Researcher: The site on this Micrococcales plasmid stabilization protein mixes greasy side chains with charged and polar ones, across helices and neighboring strands. How does a nanobody cover the greasy parts without burying polar groups that then lack a partner?

The target sequence is MTARRVVSTRRADEDIVRALEGYLEAEAREAASDLIQALQDARDLLSMHPSLGSARHAAETGILELRSLALRRFPFILFYTDDADAVRIHRVLHSSRDLPAELTGD

The starting nanobody is EVQLVESGGGQVETGGSLRLSCQASGSISSIAAMAWFRQRPGKEREFVATIRLYDGRTTYGSSVKGRFTISRDNAKSTVYLQMNSLKPEDTAVYYCYAFKSFLLSWGQGTQVTVSS

The predicted pose of the binder on its target:
Amino acid sequence: MTARRVVSTRRADEDIVRALEGYLEAEAREAASDLIQALQDARDLLSMHPSLGSARHAAETGILELRSLALRRFPFILFYTDDADAVRIHRVLHSSRDLPAELTGD
Amino acid sequence: EVQLVESGGGQVETGGSLRLSCQASGSISSIAAMAWFRQRPGKEREFVATIRLYDGRTTYGSSVKGRFTISRDNAKSTVYLQMNSLKPEDTAVYYCYAFKSFLLSWGQGTQVTVSS
Repeated sequence: MTARRVVSTRRADEDIVRALEGYLEAEAREAASDLIQALQDARDLLSMHPSLGSARHAAETGILELRSLALRRFPFILFYTDDADAVRIHRVLHSSRDLPAELTGD
Repeated sequence: EVQLVESGGGQVETGGSLRLSCQASGSISSIAAMAWFRQRPGKEREFVATIRLYDGRTTYGSSVKGRFTISRDNAKSTVYLQMNSLKPEDTAVYYCYAFKSFLLSWGQGTQVTVSS
């Protein structure tokens, strides 16, 4: 098997940092460590299985090839594309948000 | 990849102060944030403080807020943790962490021991 390189955009990195800050502010300090592990596991999964995520958001957003993967045990969704050079994570969003609005650059 | 080197740990009496340093090297461009975690004896690793590198916003755990200050020196690629009013409960191995993509990096840790 050939693992794919997995990268993230600046916007996705900011999403992750905001999520971790939220757990720290809520005094869920151990949950923050678990979130980091869950993100690592998701990276490893997408590296080996880039087609695993759902394509259900592509039509609503107009973003061709958009896929999503729900994070295990956390209410976050990774939005990514399987690009020629890498699997690229564009956003990491809380599942309760208005996802079409968030994905189109709001 | 990013390499992180912590320093500044040691032994100090209750009420004392220490300053930890974490120097980042390697592929350090575009690090979104750096953070301090700690692992107290017999406990899981816990988040202590974080700083966003592009705008400097800081966030602290409640047990250290008002006593610890995280800061940065971008020219030296270094993040600091100023620890004041130290308590025996602050005894732990302190780890630096960098948030850069899914290239998640830990430092080796530095021991802080606060005696009664």

Modeller: All structures and binding effects here are computed, not measured. Numbering runs sequentially along each chain, with no antibody scheme. At the start, nanobody framework residues F37 and F47 lie against the helical surface, CDR2 meets an acidic stretch, and F102 in CDR3 sits between helix and strands.

Researcher: What does Y97I+S101L do in CDR3?

Modeller: It brings a large predicted loss. Y97 rests on target I36, whereas isoleucine finds no steady contact. L101 gains packing on target S8, I16 and I89, but the backbone hydrogen bond from position 101 to target D13 disappears. Either mutation could be responsible.

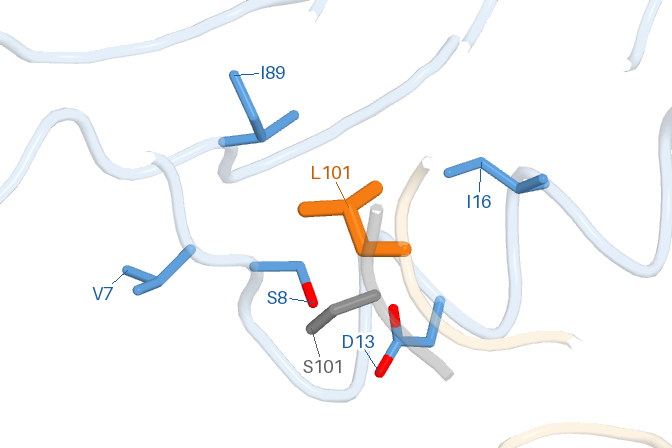
S101L beside target S8, D13, I16 and I89, with the old side chain gray, the new one orange and target residues blue. Throughout, dashed lines are the polar contacts of just the one model drawn; only those that persist from model to model count as bonds in the text.

Researcher: And Y97G alone?

Modeller: Predicted binding is unchanged. Glycine gives up the contact with target I36, while the nanobody's F102 gains a backbone hydrogen bond to target Q40 and leaves L78. The tyrosine ring seems dispensable in this setting. The starting design remains the running best.

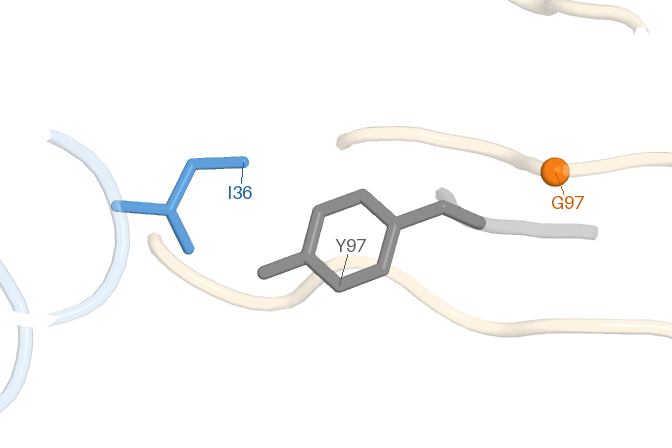
Y97G next to target I36.

Researcher: How about A33Y+F99I, spanning CDR1 and CDR3?

Modeller: That mutant is a poorer predicted binder. Y33 keeps alanine's contact with target V17 and extends to L20, while position 99 moves from those same residues to target D13 and I16. The tyrosine may displace its neighbor, but the two effects cannot be separated.

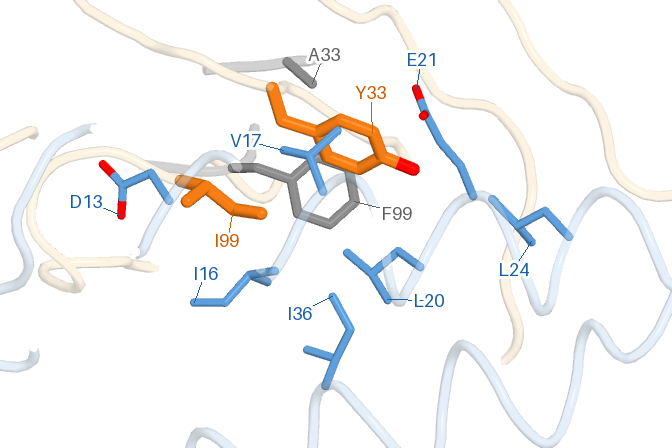
A33Y+F99I among target D13, I16, V17 and L20.

Researcher: What if position 99 becomes polar, with F99Q?

Modeller: Predicted binding is improved, and this becomes the running best. Phenylalanine lies on target V17 and L20; glutamine lies on I16 and V17, and framework F37 now also reaches target A32. A slimmer, flexible side chain may let the surrounding surface settle, with its amide suiting the neighborhood of target D13.

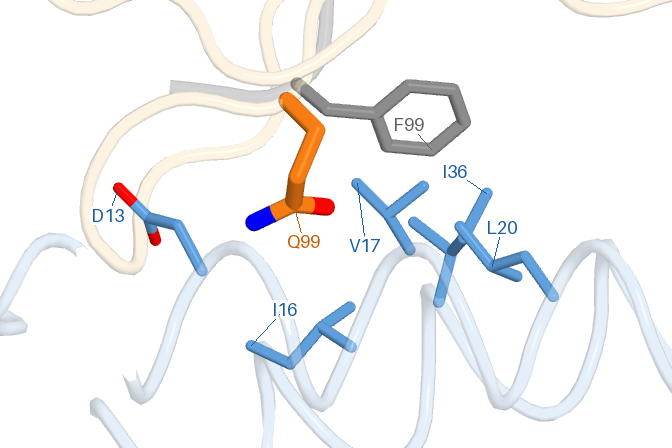
F99Q with target D13, I16, V17 and L20.

Researcher: How does L104V, further along CDR3, compare with that?

Modeller: The calculation strongly disfavors it. L104 both touches target Q40 and hydrogen-bonds to it through the backbone. Valine is shorter and branches nearer the main chain, but the mutant cannot be placed reliably on the target, so no specific contact explains the loss.

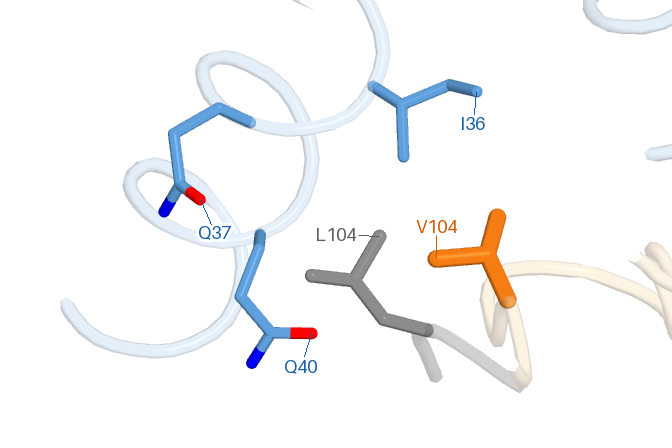
L104V laid onto the earlier design's pose, near target I36, Q37 and Q40.

Researcher: What comes of Y54S in CDR2?

Modeller: It makes no real difference to predicted binding. Tyrosine leans on target E14, and serine makes no lasting contact. A ring against an exposed glutamate probably contributes little. Y54 stays.

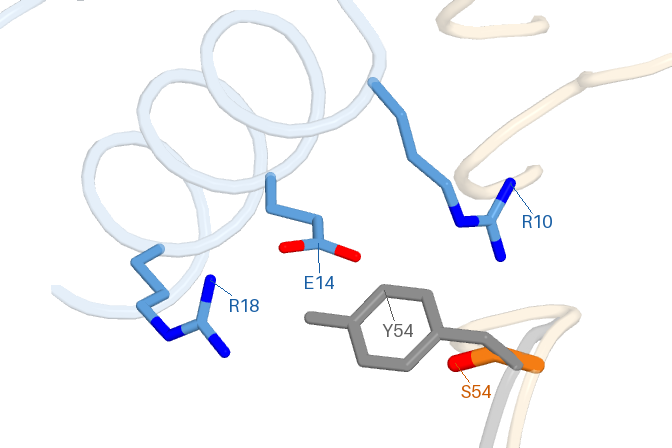
Y54S near target R10, E14 and R18.

Researcher: Does adding a charge with Q99E matter?

Modeller: Predicted binding stays level. Glutamate has nearly the shape of glutamine and keeps the packing on target I16 and V17, although it brings a negative charge close to target D13. Shape may count for more than charge here. The running best keeps Q99.

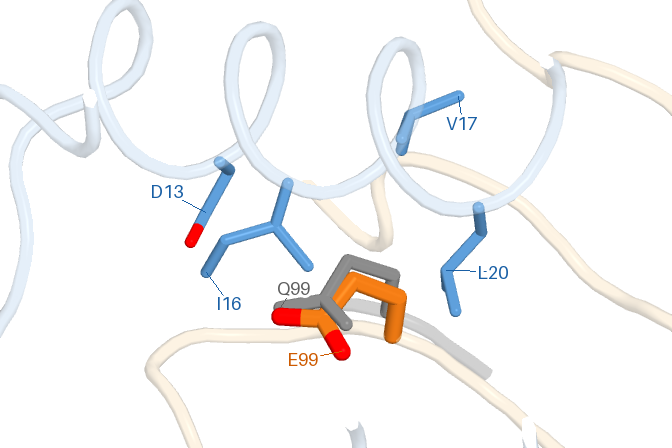
Q99E beside target D13, I16 and V17.

Researcher: What about S101N+L103Q, on either side of the nanobody's F102?

Modeller: The pair gives a predicted gain and joins F99Q in the running best. S101 uses its backbone to bond to target S8 and D13. N101 keeps the D13 bond, touches target V7 and bonds to the S8 backbone through its side chain. L103 only grazes target Q40 and R43, whereas Q103 hydrogen-bonds to the backbone of target V6.

Between them, F102 adds contacts with target V6 and V7 and a backbone bond to S8. Amides can both donate and accept hydrogen bonds, which plausibly suits an exposed strand, though neither mutation can be credited alone.

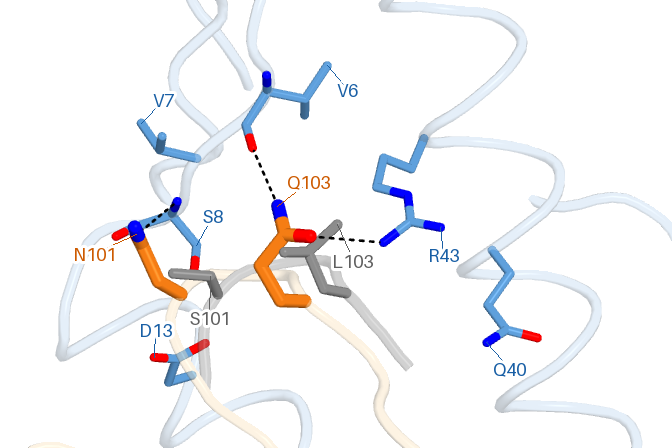
S101N+L103Q with target V6, V7, S8 and D13.

Researcher: How does T59N+Q99F fare?

Modeller: Predicted binding is sharply reduced. In CDR2, T59 covers target L24 and E25; asparagine hydrogen-bonds to E25 but leaves the leucine. F99 lacks glutamine's hydrogen bond to target D13 and its contact with V17. Framework F37 also comes away from target A32, S33 and I36, suggesting a wider disturbance that cannot be pinned on one mutation.

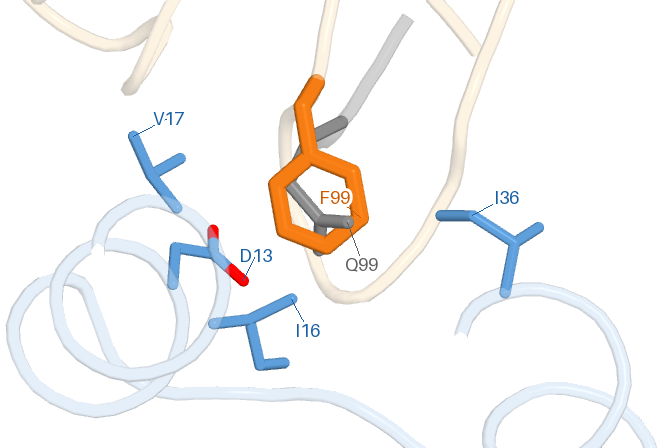
Q99F near target D13, I16, V17 and I36.

Researcher: And S29M in CDR1?

Modeller: The calculation is indifferent to it. Serine only brushes target R10, and methionine finds no stable partner, so the position appears to lie outside the working interface. It is not carried forward.

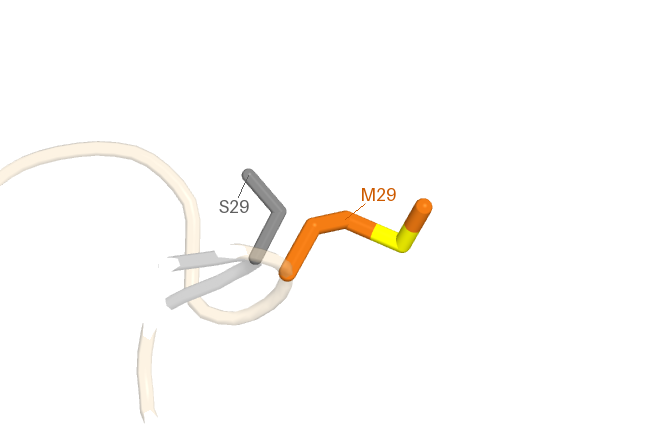
S29M, with no target residue close enough to be drawn.

Researcher: What happens with Q99Y?

Modeller: There is a predicted loss. Tyrosine lies on target I16 and I36, giving up the hydrogen bond to D13 and the contact with V17. The nanobody shifts, and its F37 again loses target A32, S33 and I36. In this version of the loop, the ring seems to fit only at the framework's expense.

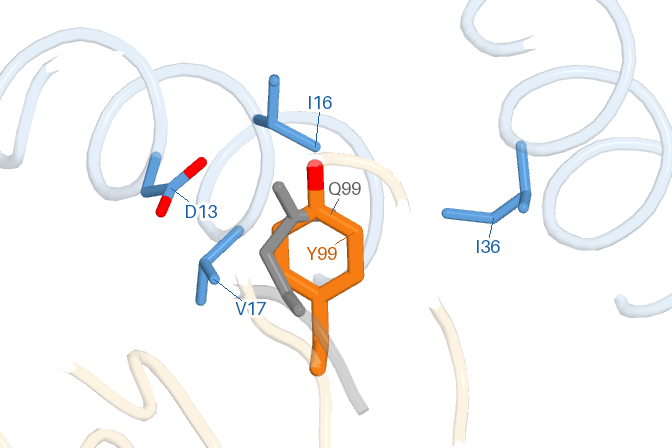
Q99Y among target D13, I16, V17 and I36.

Researcher: What about shrinking two CDR3 residues with F102V+L104V?

Modeller: Predicted binding is about the same, so neither is kept. V102 holds target L39, R43 and I89 but loses phenylalanine's reach to V6, V7, S8, I16 and L78. V104 trades target L39 for I36 and retains its contacts with Q40. N101 bonds more extensively to target S8, which may compensate. The earlier cost of L104V apparently depends on the surrounding loop.

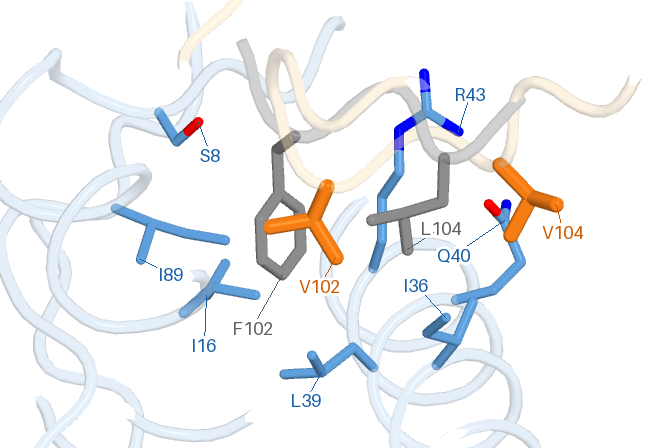
F102V+L104V with target I36, L39, Q40, R43 and I89.

Researcher: How does Y97M do?

Modeller: It is a much poorer predicted binder. Methionine is greasy and might seem able to replace tyrosine against target I36, yet no dependable bound arrangement emerges. Since glycine is tolerated in the starting design, simple loss of that contact is an incomplete explanation.

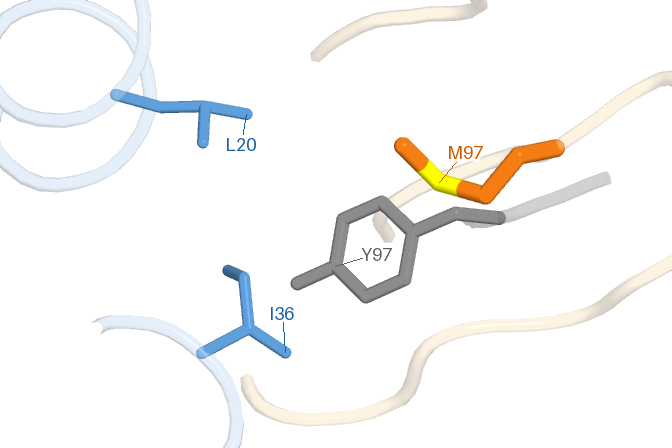
Y97M near target L20 and I36.

Researcher: And T50I+F102W, enlarging a residue in each of CDR2 and CDR3?

Modeller: Predicted binding holds steady. T50 scarcely reaches target E21 and L24, while isoleucine settles on L20. Tryptophan keeps phenylalanine's packing partners, adds target V92 and hydrogen-bonds to the backbone of target L39. The pocket appears to have room, but the extra contacts bring no net benefit, and the running best stands.

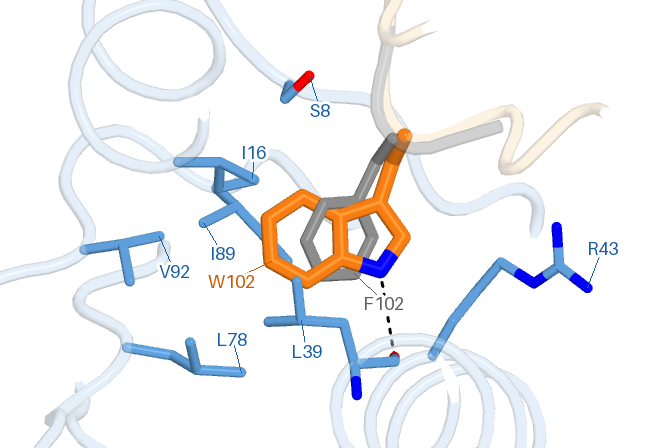
F102W among target S8, I16, L39, R43, L78, I89 and V92.

Researcher: What does a positive charge do at Y97R?

Modeller: Predicted binding is heavily reduced. Tyrosine sits against target I36, while the arginine mutant has no trustworthy docked position. A charge would be awkward beside target L20 and I36, but neutral methionine fares badly too, so charge need not be the cause.

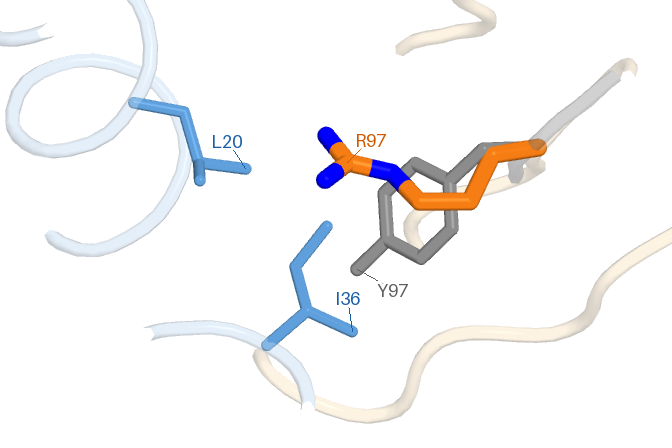
Y97R laid onto the earlier design's pose, beside target L20 and I36.

Researcher: What about L104F?

Modeller: It is favored by the calculation and is carried forward as the running best. Leucine touches target L39 and Q40; phenylalanine keeps both and extends to I16 and I36, although the backbone bond to Q40 goes. The ring probably helps by covering more of the hydrophobic surface between the helices. Nearby, the nanobody's Y97 gains target L20, its R52 gains V17, and its Q99 switches from the side chain of target D13 to the backbone.

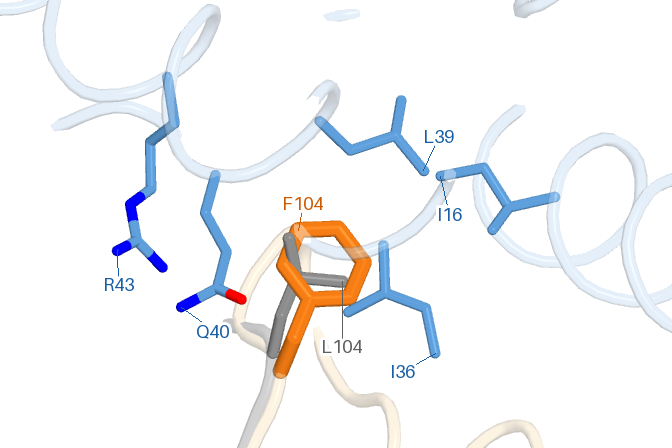
L104F against target I16, I36, L39 and Q40.

Researcher: And from there, F104R?

Modeller: That mutation is disfavored in the prediction. Arginine stays on target Q40 and forms a salt bridge with D44, but abandons I16, I36 and L39. The contacts that Y97 and R52 gain alongside F104 vanish too. An exposed ion pair presumably cannot repay the lost hydrophobic packing, so F104 stays.

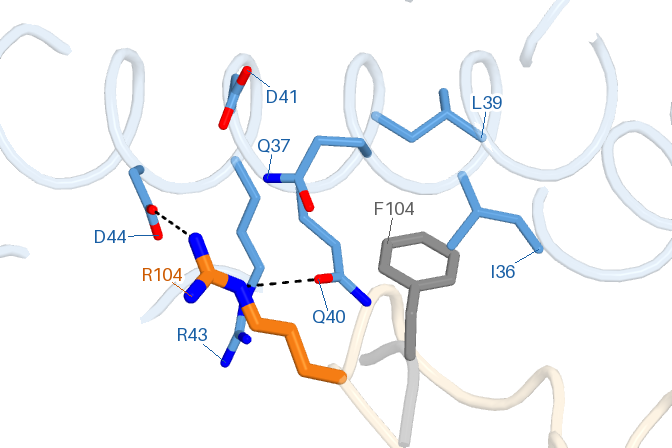
F104R with target I36, L39, Q40 and D44.

Researcher: What does Q99Y do with F104 in place?

Modeller: This time predicted binding is unchanged. Tyrosine replaces glutamine's bond to the target D13 backbone with hydrogen bonds to target S8 and D13, and still touches I16, though F104 loses that residue. Framework F37 keeps its contacts, so the ring's effect seems to depend on its neighbors. Q99 is retained.

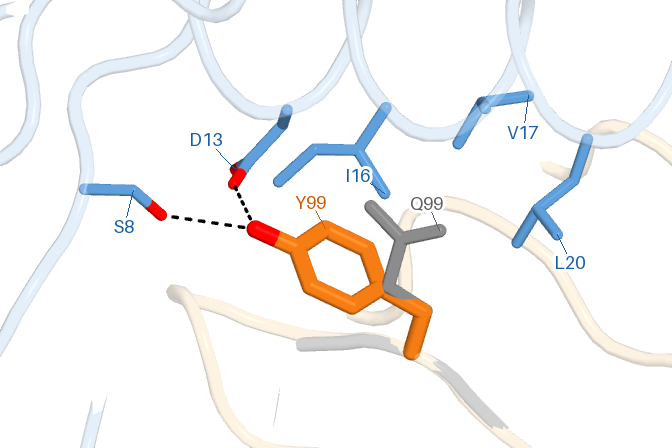
Q99Y beside target S8, D13 and I16.

Researcher: Which design comes out best overall?

Modeller: The one carrying F99Q+S101N+L103Q+L104F, all in CDR3. It is a far better predicted binder than the start, and its interface is modelled with confidence.

Its sequence is EVQLVESGGGQVETGGSLRLSCQASGSISSIAAMAWFRQRPGKEREFVATIRLYDGRTTYGSSVKGRFTISRDNAKSTVYLQMNSLKPEDTAVYYCYAQKNFQFSWGQGTQVTVSS

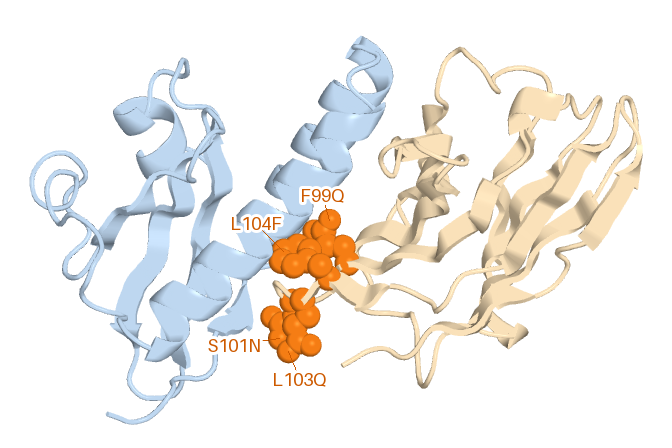
The whole final complex, with the target pale blue, the nanobody pale orange and the side chains that differ from the start as orange spheres.

Researcher: So what does this target want from a binder?

Modeller: The predictions favor hydrophobic cover for the helices and hydrogen-bonding partners along the edge. Nanobody position 104 does best with phenylalanine spanning target I16, I36, L39 and Q40. F102 fills the neighboring pocket, although valine and tryptophan are each tolerated alongside another mutation. Glutamine suits position 99 near target D13 and I16, with glutamate about equal. The amides N101 and Q103 are favored as a pair, though only N101 retains steady contact with the target strand in the final model.

Framework F37 and F47 cover the helical face, flanked by salt bridges from nanobody E46 to target R29 and from R52 to target E21; these are modelled contacts that no mutant probes directly. Nanobody positions 29 and 54 appear to matter little.

The calculations favor keeping Y97 and argue against methionine or arginine there, and against arginine at 104. They also urge caution with valine at 104 and rings at 99, whose effects vary with the rest of CDR3, especially when a mutant pulls F37 off the target.